The starting design is a 64-residue minibinder that lays its first and third helices against a helical face of bacterial ribosome-recycling factor.

Target sequence: MDPNQVVQDAKTKLAAAVEHYHEQLKTLRTGRANAAMLEGVMVEAYGQQMPLNQVSNVIAPEAQLLQITPFDPNNLEAITTAIRSNASLGLNPSDDGHVIRIPIPALTEERRREIAKQLSAKQEEAMISVRNIRHQAIDAIDKAKKDKDIGEDDAKRLTTQVEDAMQSTRTSIEAATKEKEADIMKV

Starting binder: GELSLEERREVRESAIAFDDALFDGRHSDISEEAKEAAKRAFAEELGRKYGEEAERLALRFMGL

Predicted structure:
Amino acid sequence: MDPNQVVQDAKTKLAAAVEHYHEQLKTLRTGRANAAMLEGVMVEAYGQQMPLNQVSNVIAPEAQLLQITPFDPNNLEAITTAIRSNASLGLNPSDDGHVIRIPIPALTEERRREIAKQLSAKQEEAMISVRNIRHQAIDAIDKAKKDKDIGEDDAKRLTTQVEDAMQSTRTSIEAATKEKEADIMKV
Amino acid sequence: GELSLEERREVRESAIAFDDALFDGRHSDISEEAKEAAKRAFAEELGRKYGEEAERLALRFMGL
Repeated sequence: MDPNQVVQDAKTKLAAAVEHYHEQLKTLRTGRANAAMLEGVMVEAYGQQMPLNQVSNVIAPEAQLLQITPFDPNNLEAITTAIRSNASLGLNPSDDGHVIRIPIPALTEERRREIAKQLSAKQEEAMISVRNIRHQAIDAIDKAKKDKDIGEDDAKRLTTQVEDAMQSTRTSIEAATKEKEADIMKV
Repeated sequence: GELSLEERREVRESAIAFDDALFDGRHSDISEEAKEAAKRAFAEELGRKYGEEAERLALRFMGL
């Protein structure tokens, strides 16, 4: 494999690993209200199933409250029904005839501790994955140098590019983890 | 017993730091067998301090 392609392939794999980690983090429910909690909710409107974000504005005006304002007031009951009937959400919406409010239960300390354990496990797997990608890329560069396909200076330059990408990847994972930890620790 | 979250972080950071030091160019003349033996010895040291789970976790962070 072309040594410059080794570096590019590593960067692509590292970016995919970060994207996977972000998706894994979305599966961890926190005690904070977040519009993303309603991602994937489908509402029957205008004779068809529509994503909730296409028929309403969803905000979290407080840490334990979601608020939904339908774009069309006639969709109020359809939106409320879609959320209440979604057993996987476990949410109990109420409305005043204009706005839908959804209280978000606070996490118990035991549940918060369990989520922190799951977060730790997901971070560990992400870090193991990215380190394996790094090892494979460095091994390929070292082999190309040993085979004399590239010189010492080129091998050093390519290795530095892999290390820079690895450091950027580590920073991204750590930042996402810290953000999620803060969400877990708040009400 | 089971590792606390802080112990898991310490094991991860220690294992990563050790593995990174072996990738430093100053160690390029060390055989792959010697690097593996050093990693296993370090993981065993973490195992003595934190228990068997720590040893297994450290090995994974070091590519073993």

The structures and binding effects described here may be plausible, but all are computed and none is measured.

On binder helix 1, Asp19 and Asp20 form salt bridges with target Arg131, and Asp20 also reaches target Arg134. Binder Ile16 rests against that same Arg131, while binder Phe23 lies across target Arg134, His135 and Ile138. Toward the N-terminus, binder Arg8 pairs with target Glu124. From helix 3, binder Leu57 and Phe61 cover a patch made of target Glu124, Met127 and Ile128.

## Step 1: E2K, R8E, L57N

With E2K, R8E and L57N, predicted affinity decreases sharply. Binder Glu2 and Arg8 originally pair with target Lys117 and Glu124, so reversing both charges probably turns attraction into repulsion. Binder Asn57 also offers less nonpolar surface than leucine. The variant has no reliable placement, so its contacts cannot be examined, and the starting design stays.

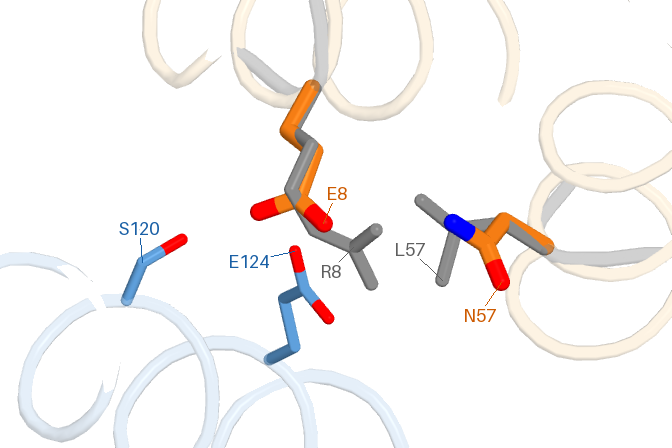
R8E and L57N near target Ser120 and Glu124, with the variant laid onto the earlier pose, old side chains gray, new ones orange and target residues blue. In every panel, a dashed line is a polar contact in that particular model; the discussion ignores those that don't recur across predictions.

## Step 2: L5M, R8F, F61I

The edits L5M, R8F and F61I decrease predicted affinity. The binder settles in a different pose: its Met5 and Phe8 now lie by target Lys156, and its Ile61 meets target Glu163. Losing the salt bridge from binder Arg8 may help dislodge it, though no edit is tested alone. None is kept.

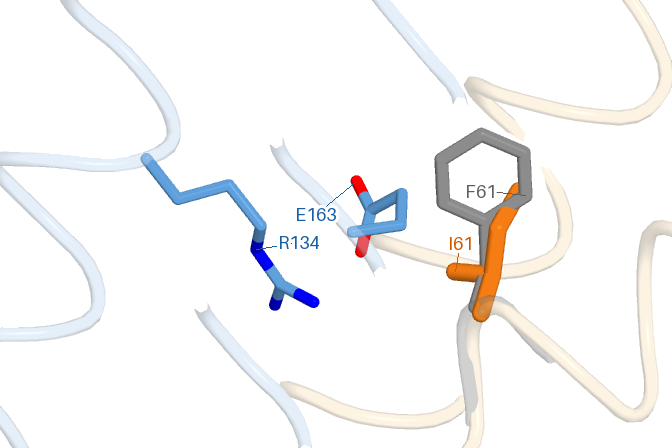
F61I with target Arg134 and Glu163, the old binder laid onto the new pose.

## Step 3: I16K, D19Y, F23M

Combining I16K, D19Y and F23M brings a large decrease in predicted affinity. No trustworthy pose emerges, and the edits are dropped. In the old arrangement, they would put a positive lysine beside target Arg131 while removing one of its acidic partners, a likely source of trouble.

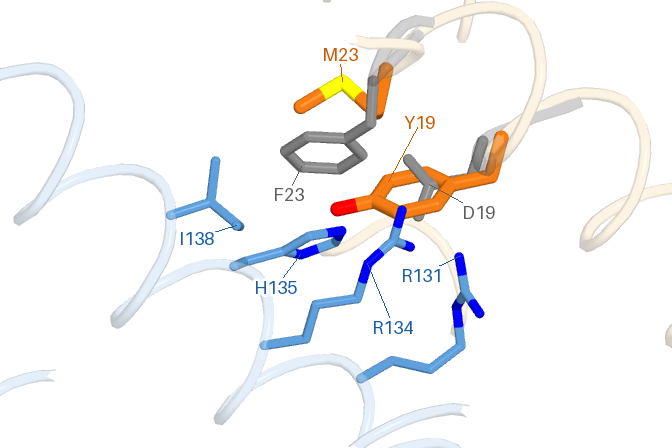
F23M and D19Y, overlaid on the earlier pose, with target Arg131, Arg134, His135 and Ile138.

## Step 4: F23M, F61L

When F23M is paired with F61L, predicted affinity increases, and this becomes the best design so far. Binder Met23 covers target Arg134, His135 and Ile138 as the phenylalanine does. Binder Leu61 gives up target Glu124 but keeps Met127, Ile128 and the backbone hydrogen bond to Arg131. Elsewhere, binder Arg12 gains a salt bridge to target Glu124, and binder Met62 a backbone hydrogen bond to target His135. Slimmer nonpolar side chains may let the helices seat better.

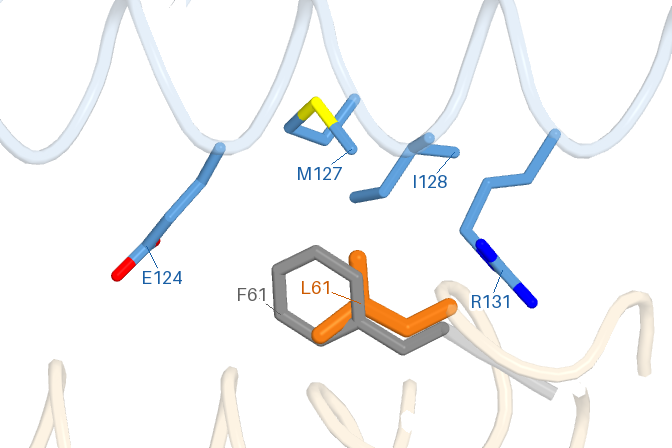
F61L among target Glu124, Met127, Ile128 and Arg131.

## Step 5: R8F, R12E, G63A

After R8F, R12E and G63A, predicted affinity decreases steeply. The variant cannot be placed with confidence. It lacks both binder arginines that pair with target Glu124, and one is now an acid, which plausibly repels that residue. The step 4 design stands.

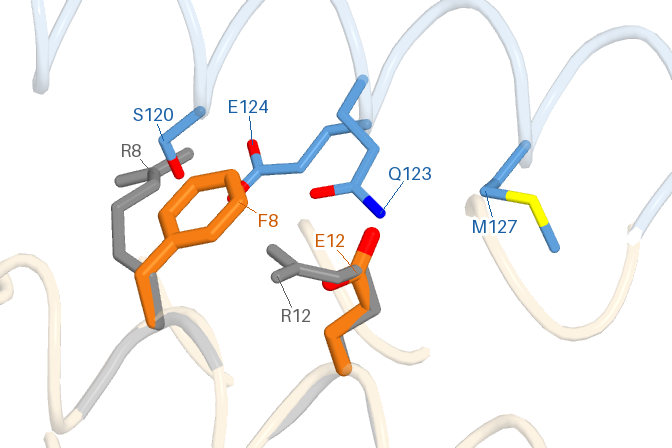
R12E and R8F, overlaid on the earlier pose, with target Ser120, Gln123, Glu124 and Met127.

## Step 6: E2Q, R12E, L57R

Together, E2Q, R12E and L57R greatly decrease predicted affinity and are discarded. Binder Glu12 leaves target Glu124 and hydrogen-bonds to target Gln123, while binder Arg57 makes a new salt bridge to that glutamate. Supplying the positive charge from helix 3 apparently does not compensate for the other changes.

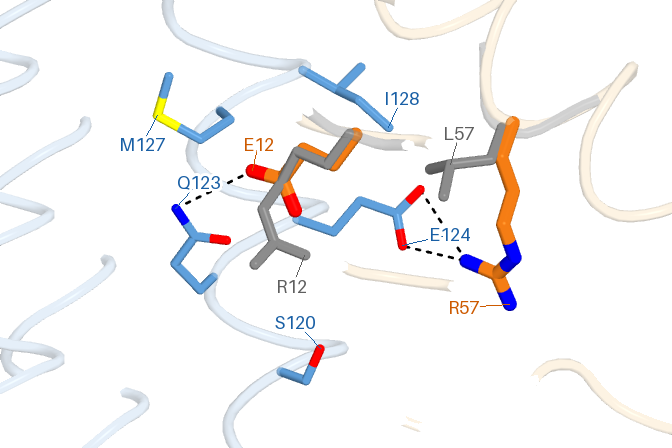
R12E and L57R beside target Gln123, Glu124, Met127 and Ile128.

## Step 7: I16W, M23D

For I16W with M23D, predicted affinity decreases, so neither carries forward. Binder Trp16 reaches beyond target Arg131 to Met127, Met166 and Arg170. Binder Asp23, however, only grazes target Arg134 and His135 and misses Ile138, and binder Asp19 loses its hydrogen bond to target His135. A short, charged side chain probably cannot replace methionine's nonpolar cover.

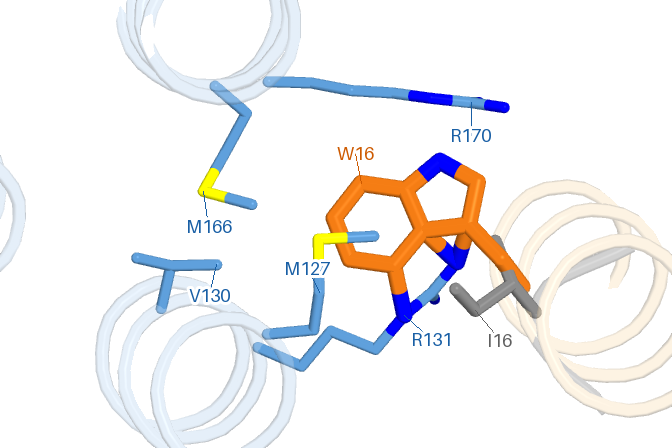
I16W with target Met127, Arg131, Met166 and Arg170.

## Step 8: L5Q, I16D

L5Q and I16D produce a large decrease in predicted affinity and are set aside. Binder Gln5 loses most of leucine's contact with target Ala116 and Lys117. Binder Asp16 no longer rests on target Arg131, and binder Asp20 loses its bridge to that arginine. An acid might seem a natural neighbor for arginine, but arginine also has a hydrocarbon stem, which may suit isoleucine better.

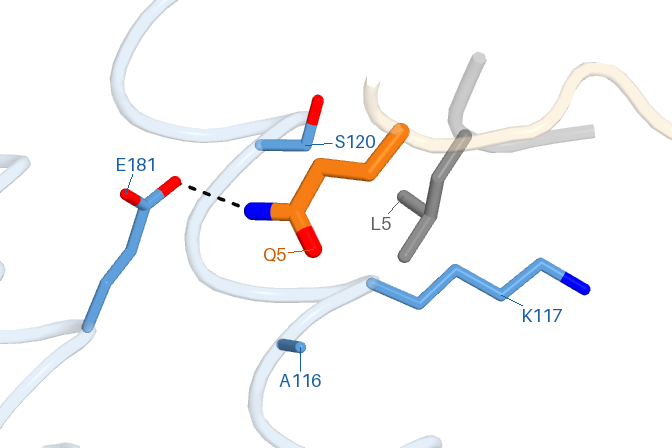
L5Q near target Ala116, Lys117, Ser120 and Glu181.

## Step 9: L5F, R12G

With L5F and R12G, predicted affinity decreases, leaving the step 4 design in place. Binder Phe5 keeps target Ala116 but loses Lys117, and binder Gly12 has no side chain to offer target Glu124. Binder Ile16, Asp19 and Asp20 lose contacts too. Glycine tends to destabilize helices, which could explain why the effect spreads.

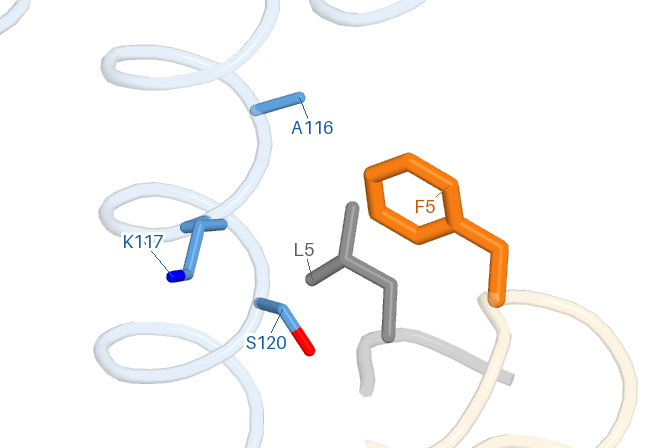
L5F beside target Ala116, Lys117 and Ser120.

## Step 10: R9L, D20F

The pair R9L and D20F decreases predicted affinity sharply and is not kept. No dependable pose is found. Beforehand, binder Arg9 only brushes target Glu181, whereas binder Asp20 bridges target Arg131 and Arg134, so the missing acid is the likelier cause.

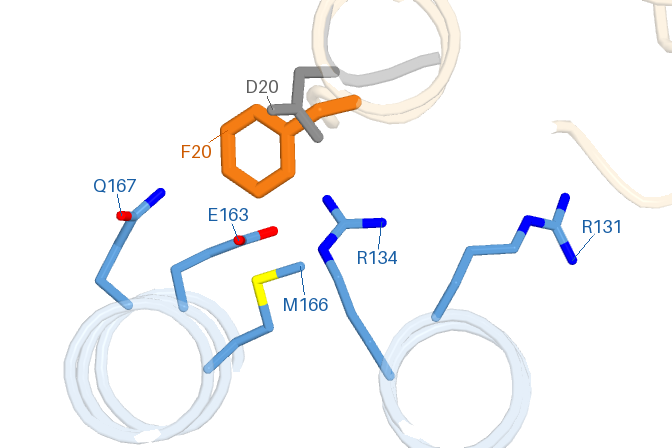
D20F, overlaid on the earlier pose, with target Arg131, Arg134, Glu163 and Met166.

## Step 11: L3P, R12F, G25A

L3P, R12F and G25A increase predicted affinity, giving a new best design so far. Binder Phe12 gives up a salt bridge but spreads its ring over target Gln123, Glu124 and Met127, so this position need not be positive. Binder Ile16 adds contact with target Met127. Binder Pro3 and Ala25 make no lasting target contact, though they may stiffen the loop and steady the helix. The credit cannot be divided among these edits.

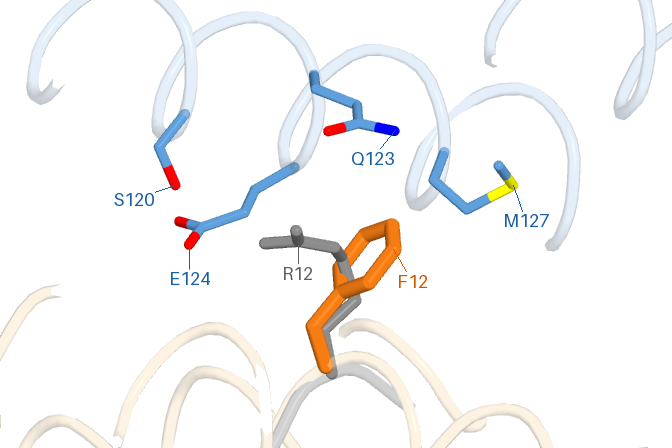
R12F with target Ser120, Gln123, Glu124 and Met127.

## Step 12: L5I, D19E

Following L5I and D19E, predicted affinity decreases greatly, and both are dropped. Binder Ile5 lies against target Arg113 and Lys117. Binder Glu19 still pairs with target Arg131 but lacks aspartate's links to target Arg134 and His135, and binder Ile16 and Asp20 lose hold of target Arg131. One extra methylene may be enough to misalign this polar network, even with the charge unchanged.

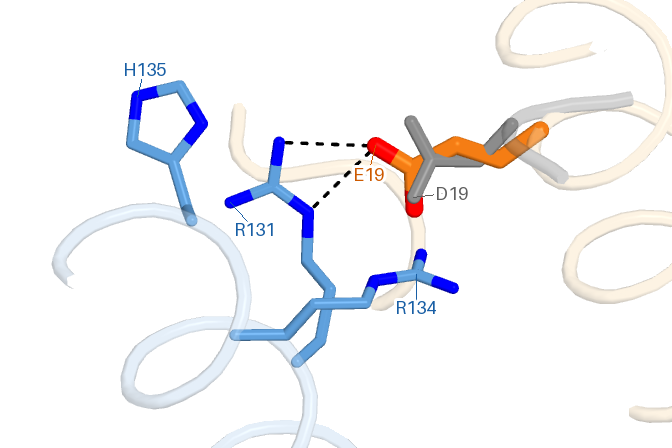
D19E with target Arg131, Arg134 and His135.

## Step 13: L5V, L57F, L61A

The set L5V, L57F and L61A gives a steep decrease in predicted affinity. Binder Val5 touches target Lys117, and binder Phe57 stays on target Glu124. Binder Ala61, though, loses target Met127 and scarcely reaches Ile128, suggesting that alanine is too small for this nonpolar patch. The step 11 design remains.

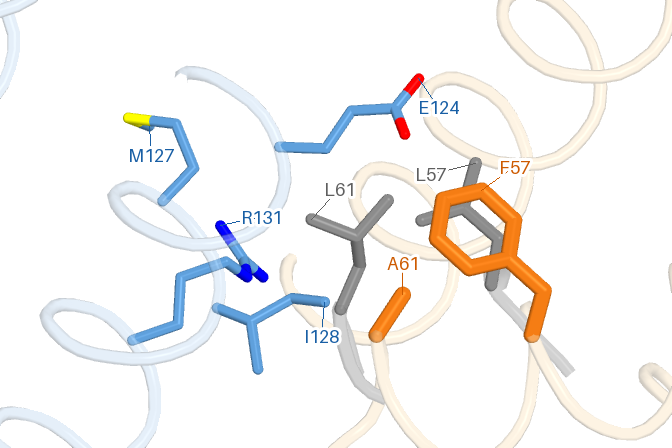
L61A and L57F near target Glu124, Met127, Ile128 and Arg131.

## Step 14: I16W, M23N, K39H

With I16W, M23N and K39H, predicted affinity decreases by a wide margin, and the edits are discarded. Binder Trp16 again makes broad contact, but binder Asn23 loses target Arg134 and Ile138, and binder His39 makes no steady contact. As in step 7, a short polar residue at binder position 23 is suspect, although the bulky tryptophan could share the blame both times.

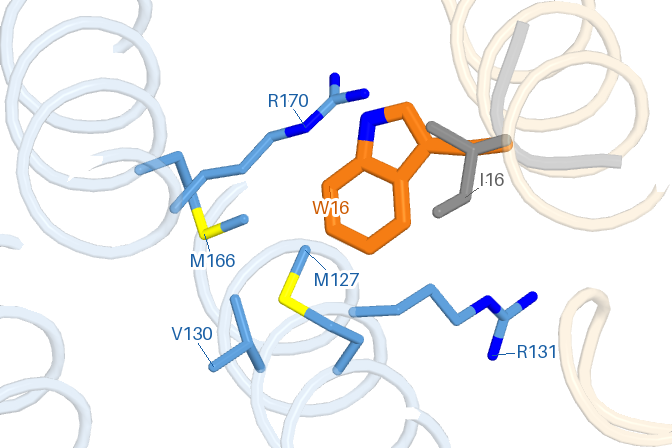
I16W among target Met127, Val130, Arg131, Met166 and Arg170.

## Step 15: F12R, E13K, K35R

F12R, E13K and K35R increase predicted affinity and are kept. The restored binder Arg12 only skims the target, and binder Lys13 and Arg35 make no stable contact. Binder Asp24 gains a salt bridge to target Arg134, while binder Ile16 and Asp20 lose target Arg131. These mixed changes do not clearly explain the gain.

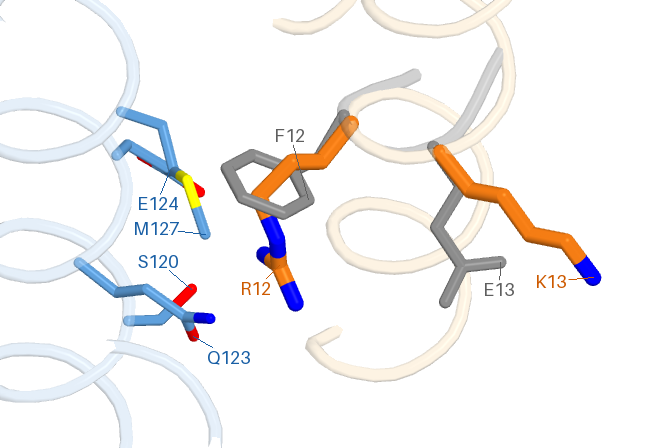
F12R and E13K with target Ser120, Gln123, Glu124 and Met127.

## What the predictions favor

The step 15 design is the best overall, with predicted affinity far above the start and a confidently modelled interface. It carries L3P, E13K, F23M, G25A, K35R and F61L.

Final binder: GEPSLEERREVRKSAIAFDDALMDARHSDISEEAREAAKRAFAEELGRKYGEEAERLALRLMGL

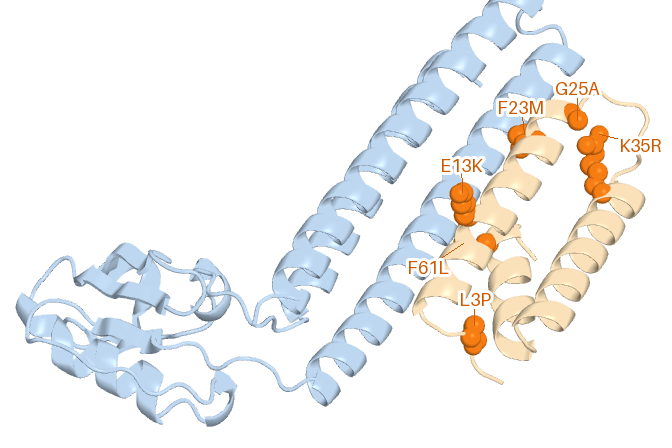
The final complex, with the target pale blue, the binder pale orange and side chains that differ from the start as orange spheres.

The predictions favor a binder that matches the charged regions of this target face. Binder Asp19, Asp20 and Asp24 meet the basic cluster of target Arg131, Arg134 and Arg170, with aspartate apparently preferred to glutamate at position 19. Binder Arg8, Arg9, Arg26 and Arg60 pair with target Glu124, Glu181, Asp142 and Glu125, respectively.

Among these charges, medium-sized nonpolar side chains are favored: binder Leu5 on target Ala116 and Lys117, binder Ile16 on target Met127, binder Met23 on target Arg134, His135 and Ile138, and binder Leu57 and Leu61 on target Glu124 and Ile128. Binder position 12 accepts arginine or phenylalanine.

Because every step combines edits, rules for single positions remain inferences. On the binder, the predictions argue against acids at 8 or 12, glycine at 12, a charge at 16, losing aspartate at 19 or 20, short polar residues at 23 and alanine at 61.